Our starting design is a 79-residue minibinder that sits with three helices and the adjoining loops against a mostly helical patch of a Staphylococcus transcriptional regulator.

The target sequence: MITIERHDIKKLEDYIERIEQYRKEMKFTHFELLNDEAGNVGLIYKYERLRNIVNGVDQLIDEADNDTKKIIRFRYWECPLGCYQWQDIADYFCVSKTSMLRKRDAIIRRLATLIGYV

The starting binder: SDGELSEKQKRQILAAVLKNATLAVMSGEKEKYLNKFVEEAMQIAGIKEKDKAEFKKFVRKVLDKTMRKVREMMAAAAQ

Backbone model:
């Protein structure tokens, strides 16, 4: 049970971290569907799953307050030599690491709700 | 959105694939018209050069399917 939740957390973090790759794959899948008649259920399912992920991440970012946007940017997107560790982000906001990890958990739970993951 | 093709983009791509598929079938020069269609589709869909090799895999699938349809239409017209 807890192991499944930890794996799910890592998957949800991957969606945020690699959102541009999911967006690219969504567009390529949409391109492939152009000349496909309604019979390719597998390809339609793939496109809809990608769209759900992309829309969920976009909504998460759109609704997030400025501090949450910075947390996401620092942890997942601003990684020129490696992403900031949670302790570093906590130090930036002058909070404990434990408090910052609670914020991470809230971000991930919100994304799970938006995508319908759980 | 940036992960979707607009209706204008879809119309332009469908016109381009029909043109290149027809020329490929008539000439027998599939790779020539695949490469031409790749360049046209990249410009229409806003695909970056760094993604060309990956994108080309999807373009080939679309071209192959359209070429089959063109061959079928030509066969029917010969009846």
């Amino acid at each position: 049970m807890i192991t499944i939740e930890r794996h799910d957390i890592k998957k949800l973090e991957d969606y945020i971290e690699r959102i541009e790759q999911y967006r690219k794959e969504m567009k390529f899948t949409h391109f492939e569907l152009l000349n496909d008649e309604a019979g390719n259920v597998g390809l339609i399912y793939k496109y809809e799953r990608l769209r759900n992920i992309v829309n969920g991440v976009d909504q998460l970012i759109d609704e997030a307050d400025n501090d949450t946007k910075k947390i996401i940017r620092f942890r997942y997107w601003e990684c020129p030599l490696g992403c900031y560790q949670w302790q570093d982000i906590a130090d930036y906001f002058c909070v404990s690491k434990t408090s910052m990890l609670r914020k991470r958990d809230a971000i991930i739970r919100r994304l799970a709700t938006l995508i319908g993951y759980v | 959105s940036d992960g979707e093709l607009s209706e204008k983009q879809k119309r332009q791509i469908l016109a381009a694939v029909l043109k290149n598929a027809t020329l490929a079938v008539m000439s027998g020069e599939k790779e020539k018209y695949l490469n031409k269609f790749v360049e046209e589709a990249m410009q229409i869909a806003g695909i970056k050069e760094k993604d060309k090799a990956e994108f080309k895999k999807f373009v080939r699938k679309v071209l192959d399917k359209t070429m089959r349809k063109v061959r079928e239409m030509m066969a029917a017209a010969a009846q």

The structures here are computed, so read every effect on binding as a prediction and never as a measurement.

The target's F31 lies among binder residues L5, I13, F37, A41, F55, V59 and V62, while the target's F28 meets binder residues I47, E54, F55 and F58. Around this largely hydrophobic center, the binder's D51 and E54 form salt bridges with target K24, and its K61 and K65 pair with target E32 and D36. Each candidate carries mutations to the template, the best binder so far.

What happens to binding with L to Y at position 14 and E to R at position 54? It likely falls sharply. In the template, L14 on the first helix grazes target L34 and N35, and E54 on the third pairs with target K24 and rests on F28. The candidate has no reliable pose. Arginine may repel K24, though the bulkier tyrosine could share the blame.

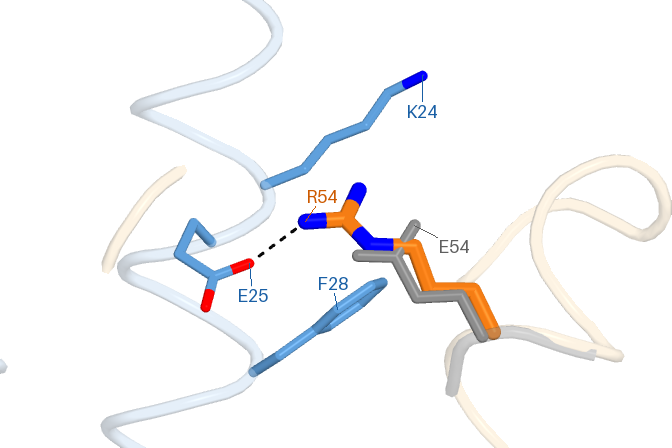
E to R at position 54 beside target K24, E25 and F28, with the old side chain gray, the new one orange and target residues blue. The close-ups each come from a single predicted structure, whose polar contacts are dashed; the text goes by what most predictions agree on, which may be fewer bonds.

Assume we introduce L to R at position 5 and K to M at position 10. Is binding predicted to drop? Yes, steeply. L5, in the opening loop, lies against target H30, F31 and L34, and K10 on the first helix leans on L34. No convincing complex emerges, perhaps because arginine brings charge into a hydrophobic contact.

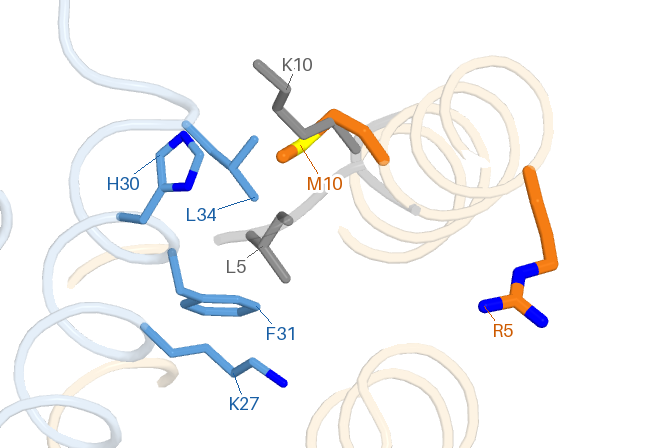
L to R at position 5 and K to M at position 10, overlaid on the template's pose near target K27, H30, F31 and L34.

Tell me, does F to V at position 55 with K to G at position 61 gain or lose affinity? It is predicted to lose a great deal, and its placement is uncertain. On the third helix, F55 spans target F28 and F31, and K61 pairs with target E32. Valine probably leaves a hollow, while glycine removes the charge and may loosen the helix.

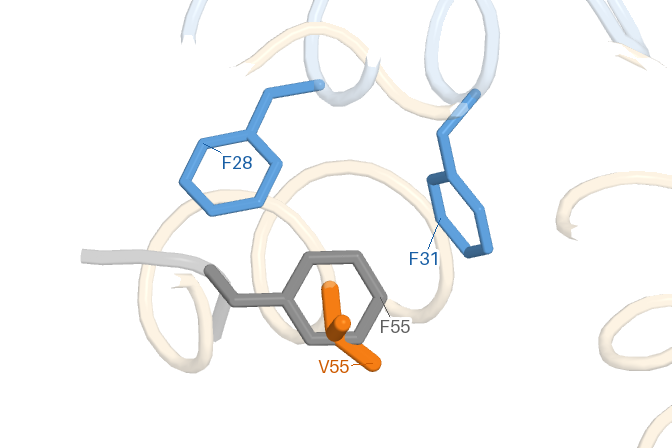
F to V at position 55, overlaid on the template's pose near target F28 and F31.

True or false: would I to Q at position 47 with F to L at position 55 outperform the template? False, it is expected to bind far worse. Loop residue I47 joins F55 in covering target F28. With no dependable pose, we can only infer that a polar glutamine and a smaller leucine cover that ring poorly.

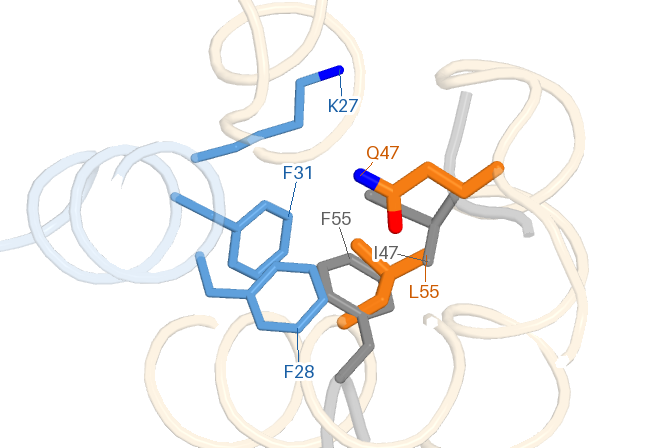
I to Q at position 47 and F to L at position 55, overlaid on the template's pose near target K27, F28 and F31.

Should F to L at position 58 be avoided? No, it boosts predicted binding. F58 on the third helix touches target F28 and E32; leucine keeps both and also reaches F31. Its branched shape seems to fit better beside the target's rings, although binder E4 loses contact with target H30, and binder V62 with E32. This candidate becomes the template.

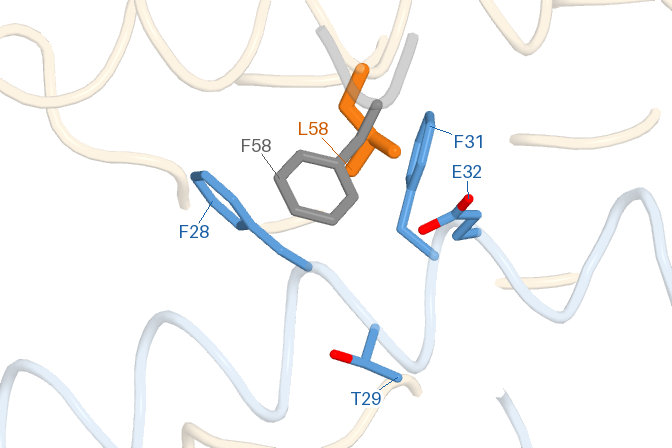
F to L at position 58 beside target F28, T29, F31 and E32.

What does D to K at position 51 do to binding? It likely weakens it severely. D51 on the third helix lies against target K24 in a salt bridge. The candidate cannot be placed with confidence, and the natural inference is that lysine turns attraction into repulsion.

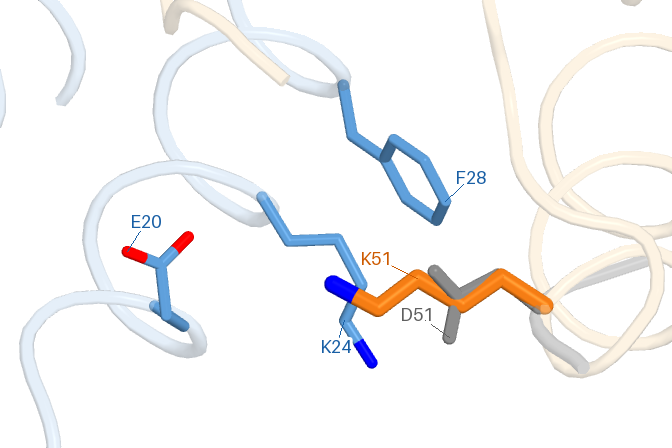
D to K at position 51, overlaid on the template's pose near target E20, K24 and F28.

Suppose we pair L to Y at position 14 with E to G at position 54. Is binding predicted to drop? Yes, by a wide margin, with no trustworthy pose. L14 only brushes target L34, but glycine gives up the side chain that meets target K24 and F28. Since both replacements of E54 come with the same tyrosine, we cannot separate a lost salt bridge from crowding at position 14.

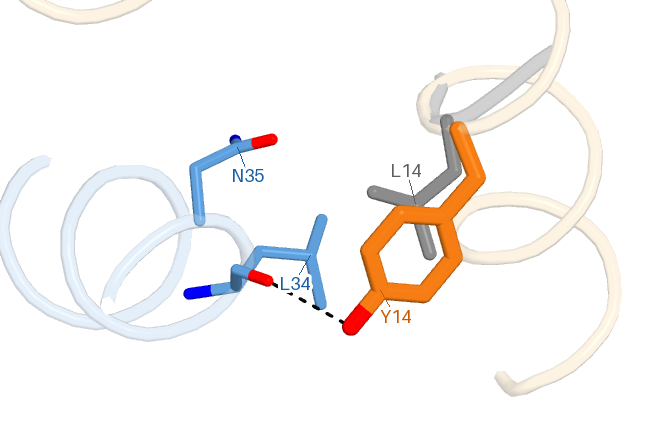
L to Y at position 14 beside target L34 and N35.

Is affinity gained or lost with L to N at position 5 and V to W at position 59? Much of it is predicted to be lost. L5 covers target H30, F31 and L34, and V59 on the third helix abuts F31. The new contacts are uncertain, but asparagine may be too polar for its site and tryptophan too large.

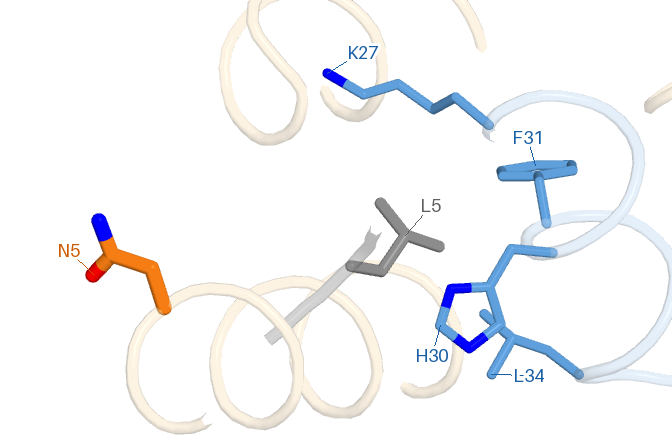
L to N at position 5, overlaid on the template's pose near target K27, H30, F31 and L34.

True or false: would F to Y at position 37 with A to E at position 45 beat the template? False, its computed binding is far weaker. On the second helix, F37 touches target F31, and the backbone of A45 hydrogen-bonds to target K27. No clear pose results, possibly because a hydroxyl or a carboxylate is costly to bury near F31.

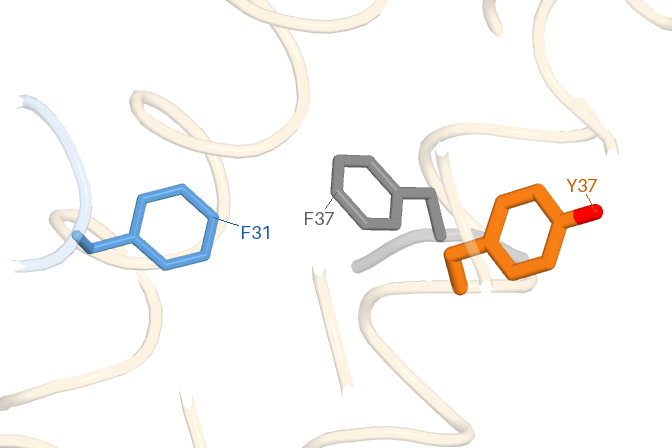
F to Y at position 37, overlaid on the template's pose near target F31.

Should we avoid A to M at position 45 with K to R at position 69? No, modelled binding improves. Methionine keeps the backbone hydrogen bond and adds packing against target K27 and F31. On the third helix, position 69 trades a faint touch of target N35 for one of E37. The new packing plausibly outweighs contacts lost by binder E4, L5 and A41, but neither mutation is tested alone. Both enter the template.

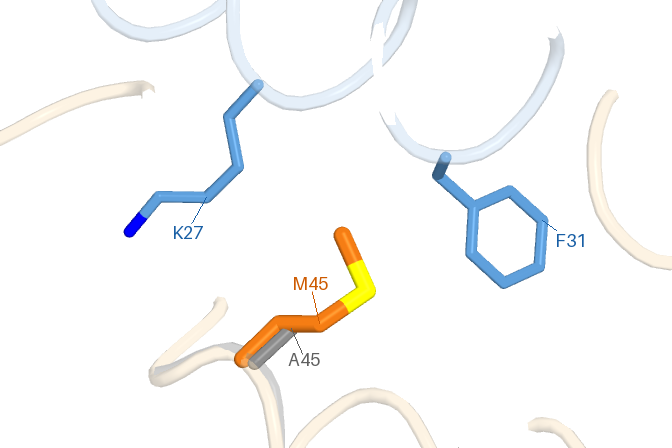
A to M at position 45 beside target K27 and F31.

What happens with L to S at position 14? Binding likely stays about level. L14 now rests against target L34, whereas serine hardly reaches it, suggesting that this contact contributes little. The template keeps its leucine.

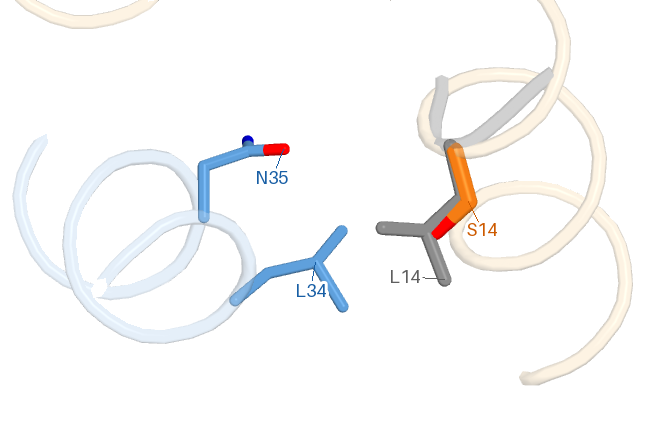
L to S at position 14 beside target L34 and N35.

Assume G to L at position 3 is introduced. Is binding expected to drop? Yes, it is predicted to weaken. G3 in the opening loop shares a backbone hydrogen bond with target K27, while leucine finds no lasting contact. Binder E4 and G46 gain contacts, but L5 loses its hydrogen bond to target H30 and D51 its salt bridge to target K24. The loop may depend on glycine's flexibility.

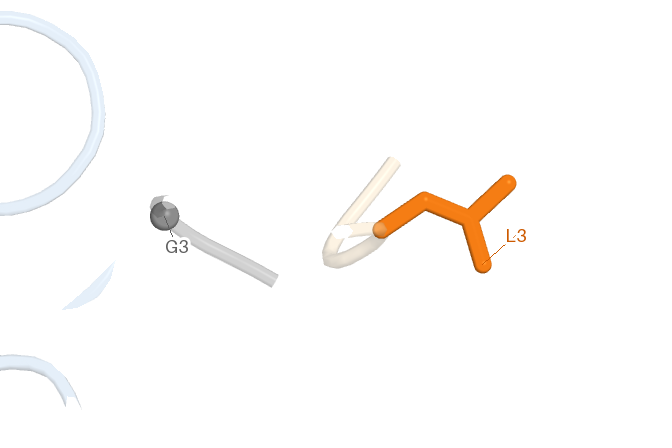
G to L at position 3, with the old binder overlaid on the new pose and no target residue near enough to draw.

Tell me, does V to A at position 17 with F to L at position 55 gain or lose affinity? It loses predicted affinity. On the first helix, alanine gives up a glancing contact with target N35. Leucine at 55 holds target F28 but lets go of F31, as does binder F37. New contacts from binder L5 and M45 apparently do not compensate.

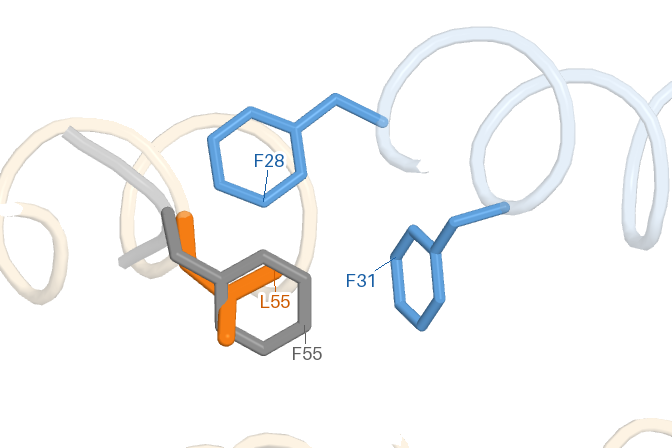
F to L at position 55 beside target F28 and F31.

True or false: would L to F at position 58 outperform the template? False, it is predicted to underperform. Restoring phenylalanine keeps target F28 and E32 but forfeits F31. Despite added contacts from binder E4 and L5, the reversal supports leucine as the better fit.

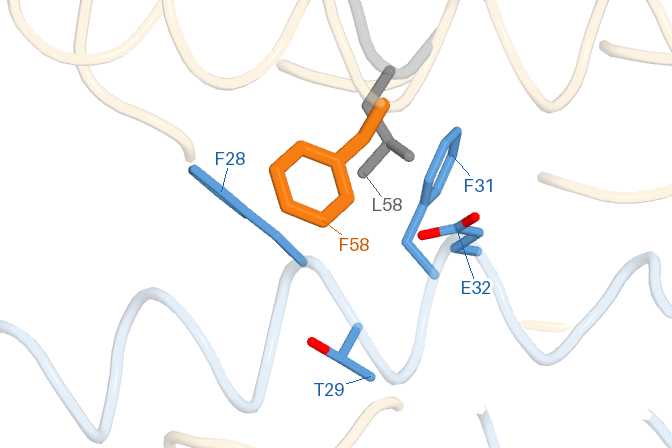
L to F at position 58 beside target F28, T29, F31 and E32.

Should G to L at position 3 with I to L at position 13 be avoided? Yes, computed binding drops. Position 13 on the first helix touches target F31 and L34 either way. L3 this time settles against target R23 and M26, yet the backbone bond to K27 is again missing, which points toward the loss of glycine without clearing L13.

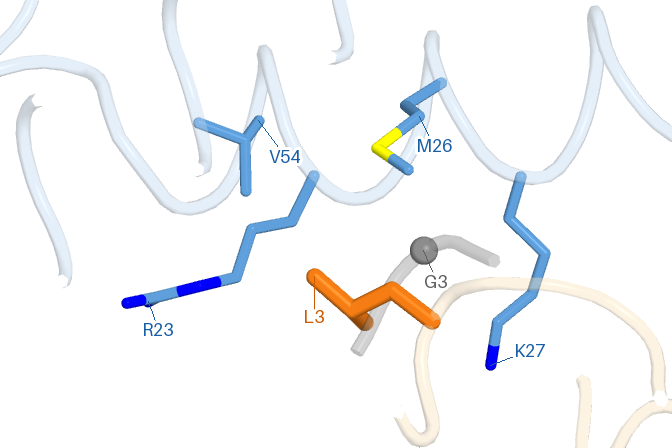
G to L at position 3 beside target R23, M26, K27 and V54.

What happens to binding with V to F at position 62 and K to N at position 65? It likely goes up. On the third helix, V62 touches target F31 and N35, and phenylalanine extends that reach to L34. Asparagine exchanges a salt bridge with target D36 for a hydrogen bond to N35. Together they appear to outweigh the loss of binder L14's packing and K61's salt bridge. Both join the template.

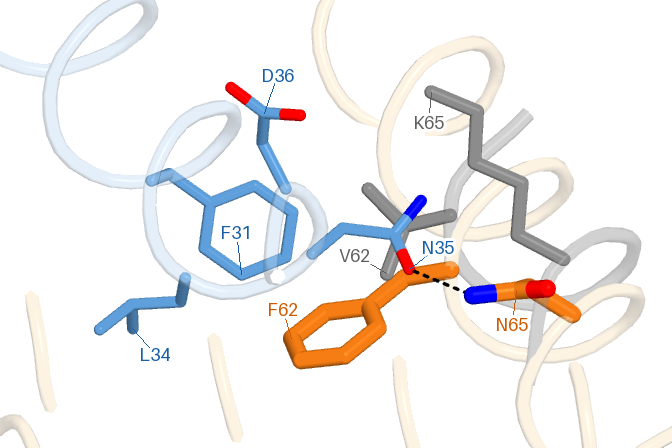
V to F at position 62 and K to N at position 65 beside target F31, L34, N35 and D36.

Suppose we make L to F at position 5 and M to E at position 45. Is binding predicted to drop? Yes, heavily, and no credible pose remains. L5 now lies against target H30, and M45 against target K27 and F31. The ring may crowd the loop, and glutamate would put charge beside F31.

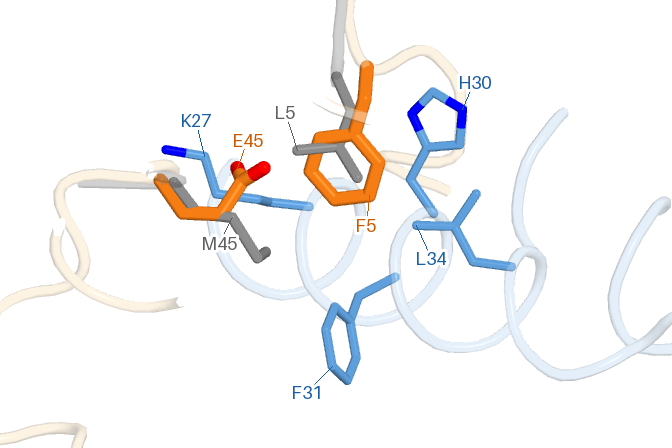
L to F at position 5 and M to E at position 45, overlaid on the template's pose near target K27, H30, F31 and L34.

Does G to Q at position 46 gain or lose affinity? Neither; predicted affinity is about unchanged. This loop glycine has no stable target contact, and glutamine only skims target K27, so the template stands.

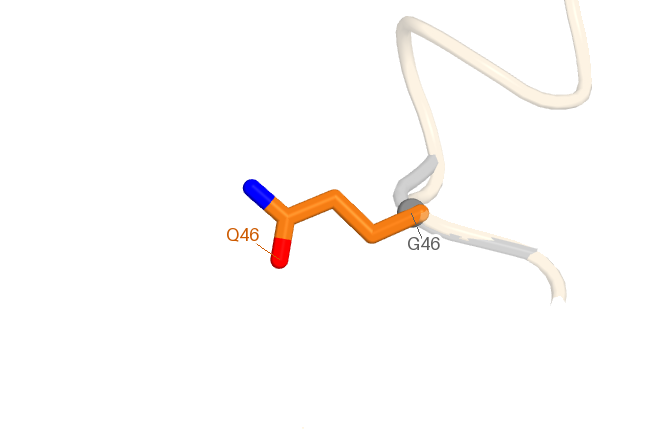
G to Q at position 46, with no target residue near enough to draw.

The best design carries A to M at position 45, F to L at 58, V to F at 62, K to N at 65 and K to R at 69. Its modelled interface is confident, and its predicted binding is far better than the start's.

Its sequence: SDGELSEKQKRQILAAVLKNATLAVMSGEKEKYLNKFVEEAMQIMGIKEKDKAEFKKLVRKFLDNTMRRVREMMAAAAQ

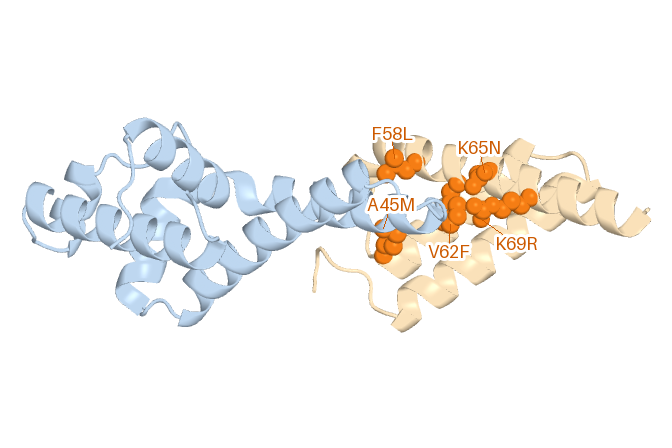
The whole final complex, with the target pale blue, the binder pale orange and side chains that differ from the start as orange spheres.

So what does this target want? The predictions favor a fitted hydrophobic cover over its F28, F31 and L34, supplied by binder I13, M45, I47, F55, L58, V59 and F62. Shape seems to matter more than size, with leucine preferred to phenylalanine at 58. At the rim, they favor acidic residues at 51 and probably 54 facing target K24, and glycine at 3 and leucine at 5, whose backbones bond to target K27 and H30. Binder N65 hydrogen-bonds to target N35, and R69 ends up in a salt bridge with target E37.

Serine at 14 and glutamine at 46 appear tolerated, but the predictions argue against lysine at 51 and leucine at 3. Less directly, from paired mutations, they discourage shrinking F55, putting tryptophan at 59, and bringing polar or charged side chains to positions 5, 45 and 47.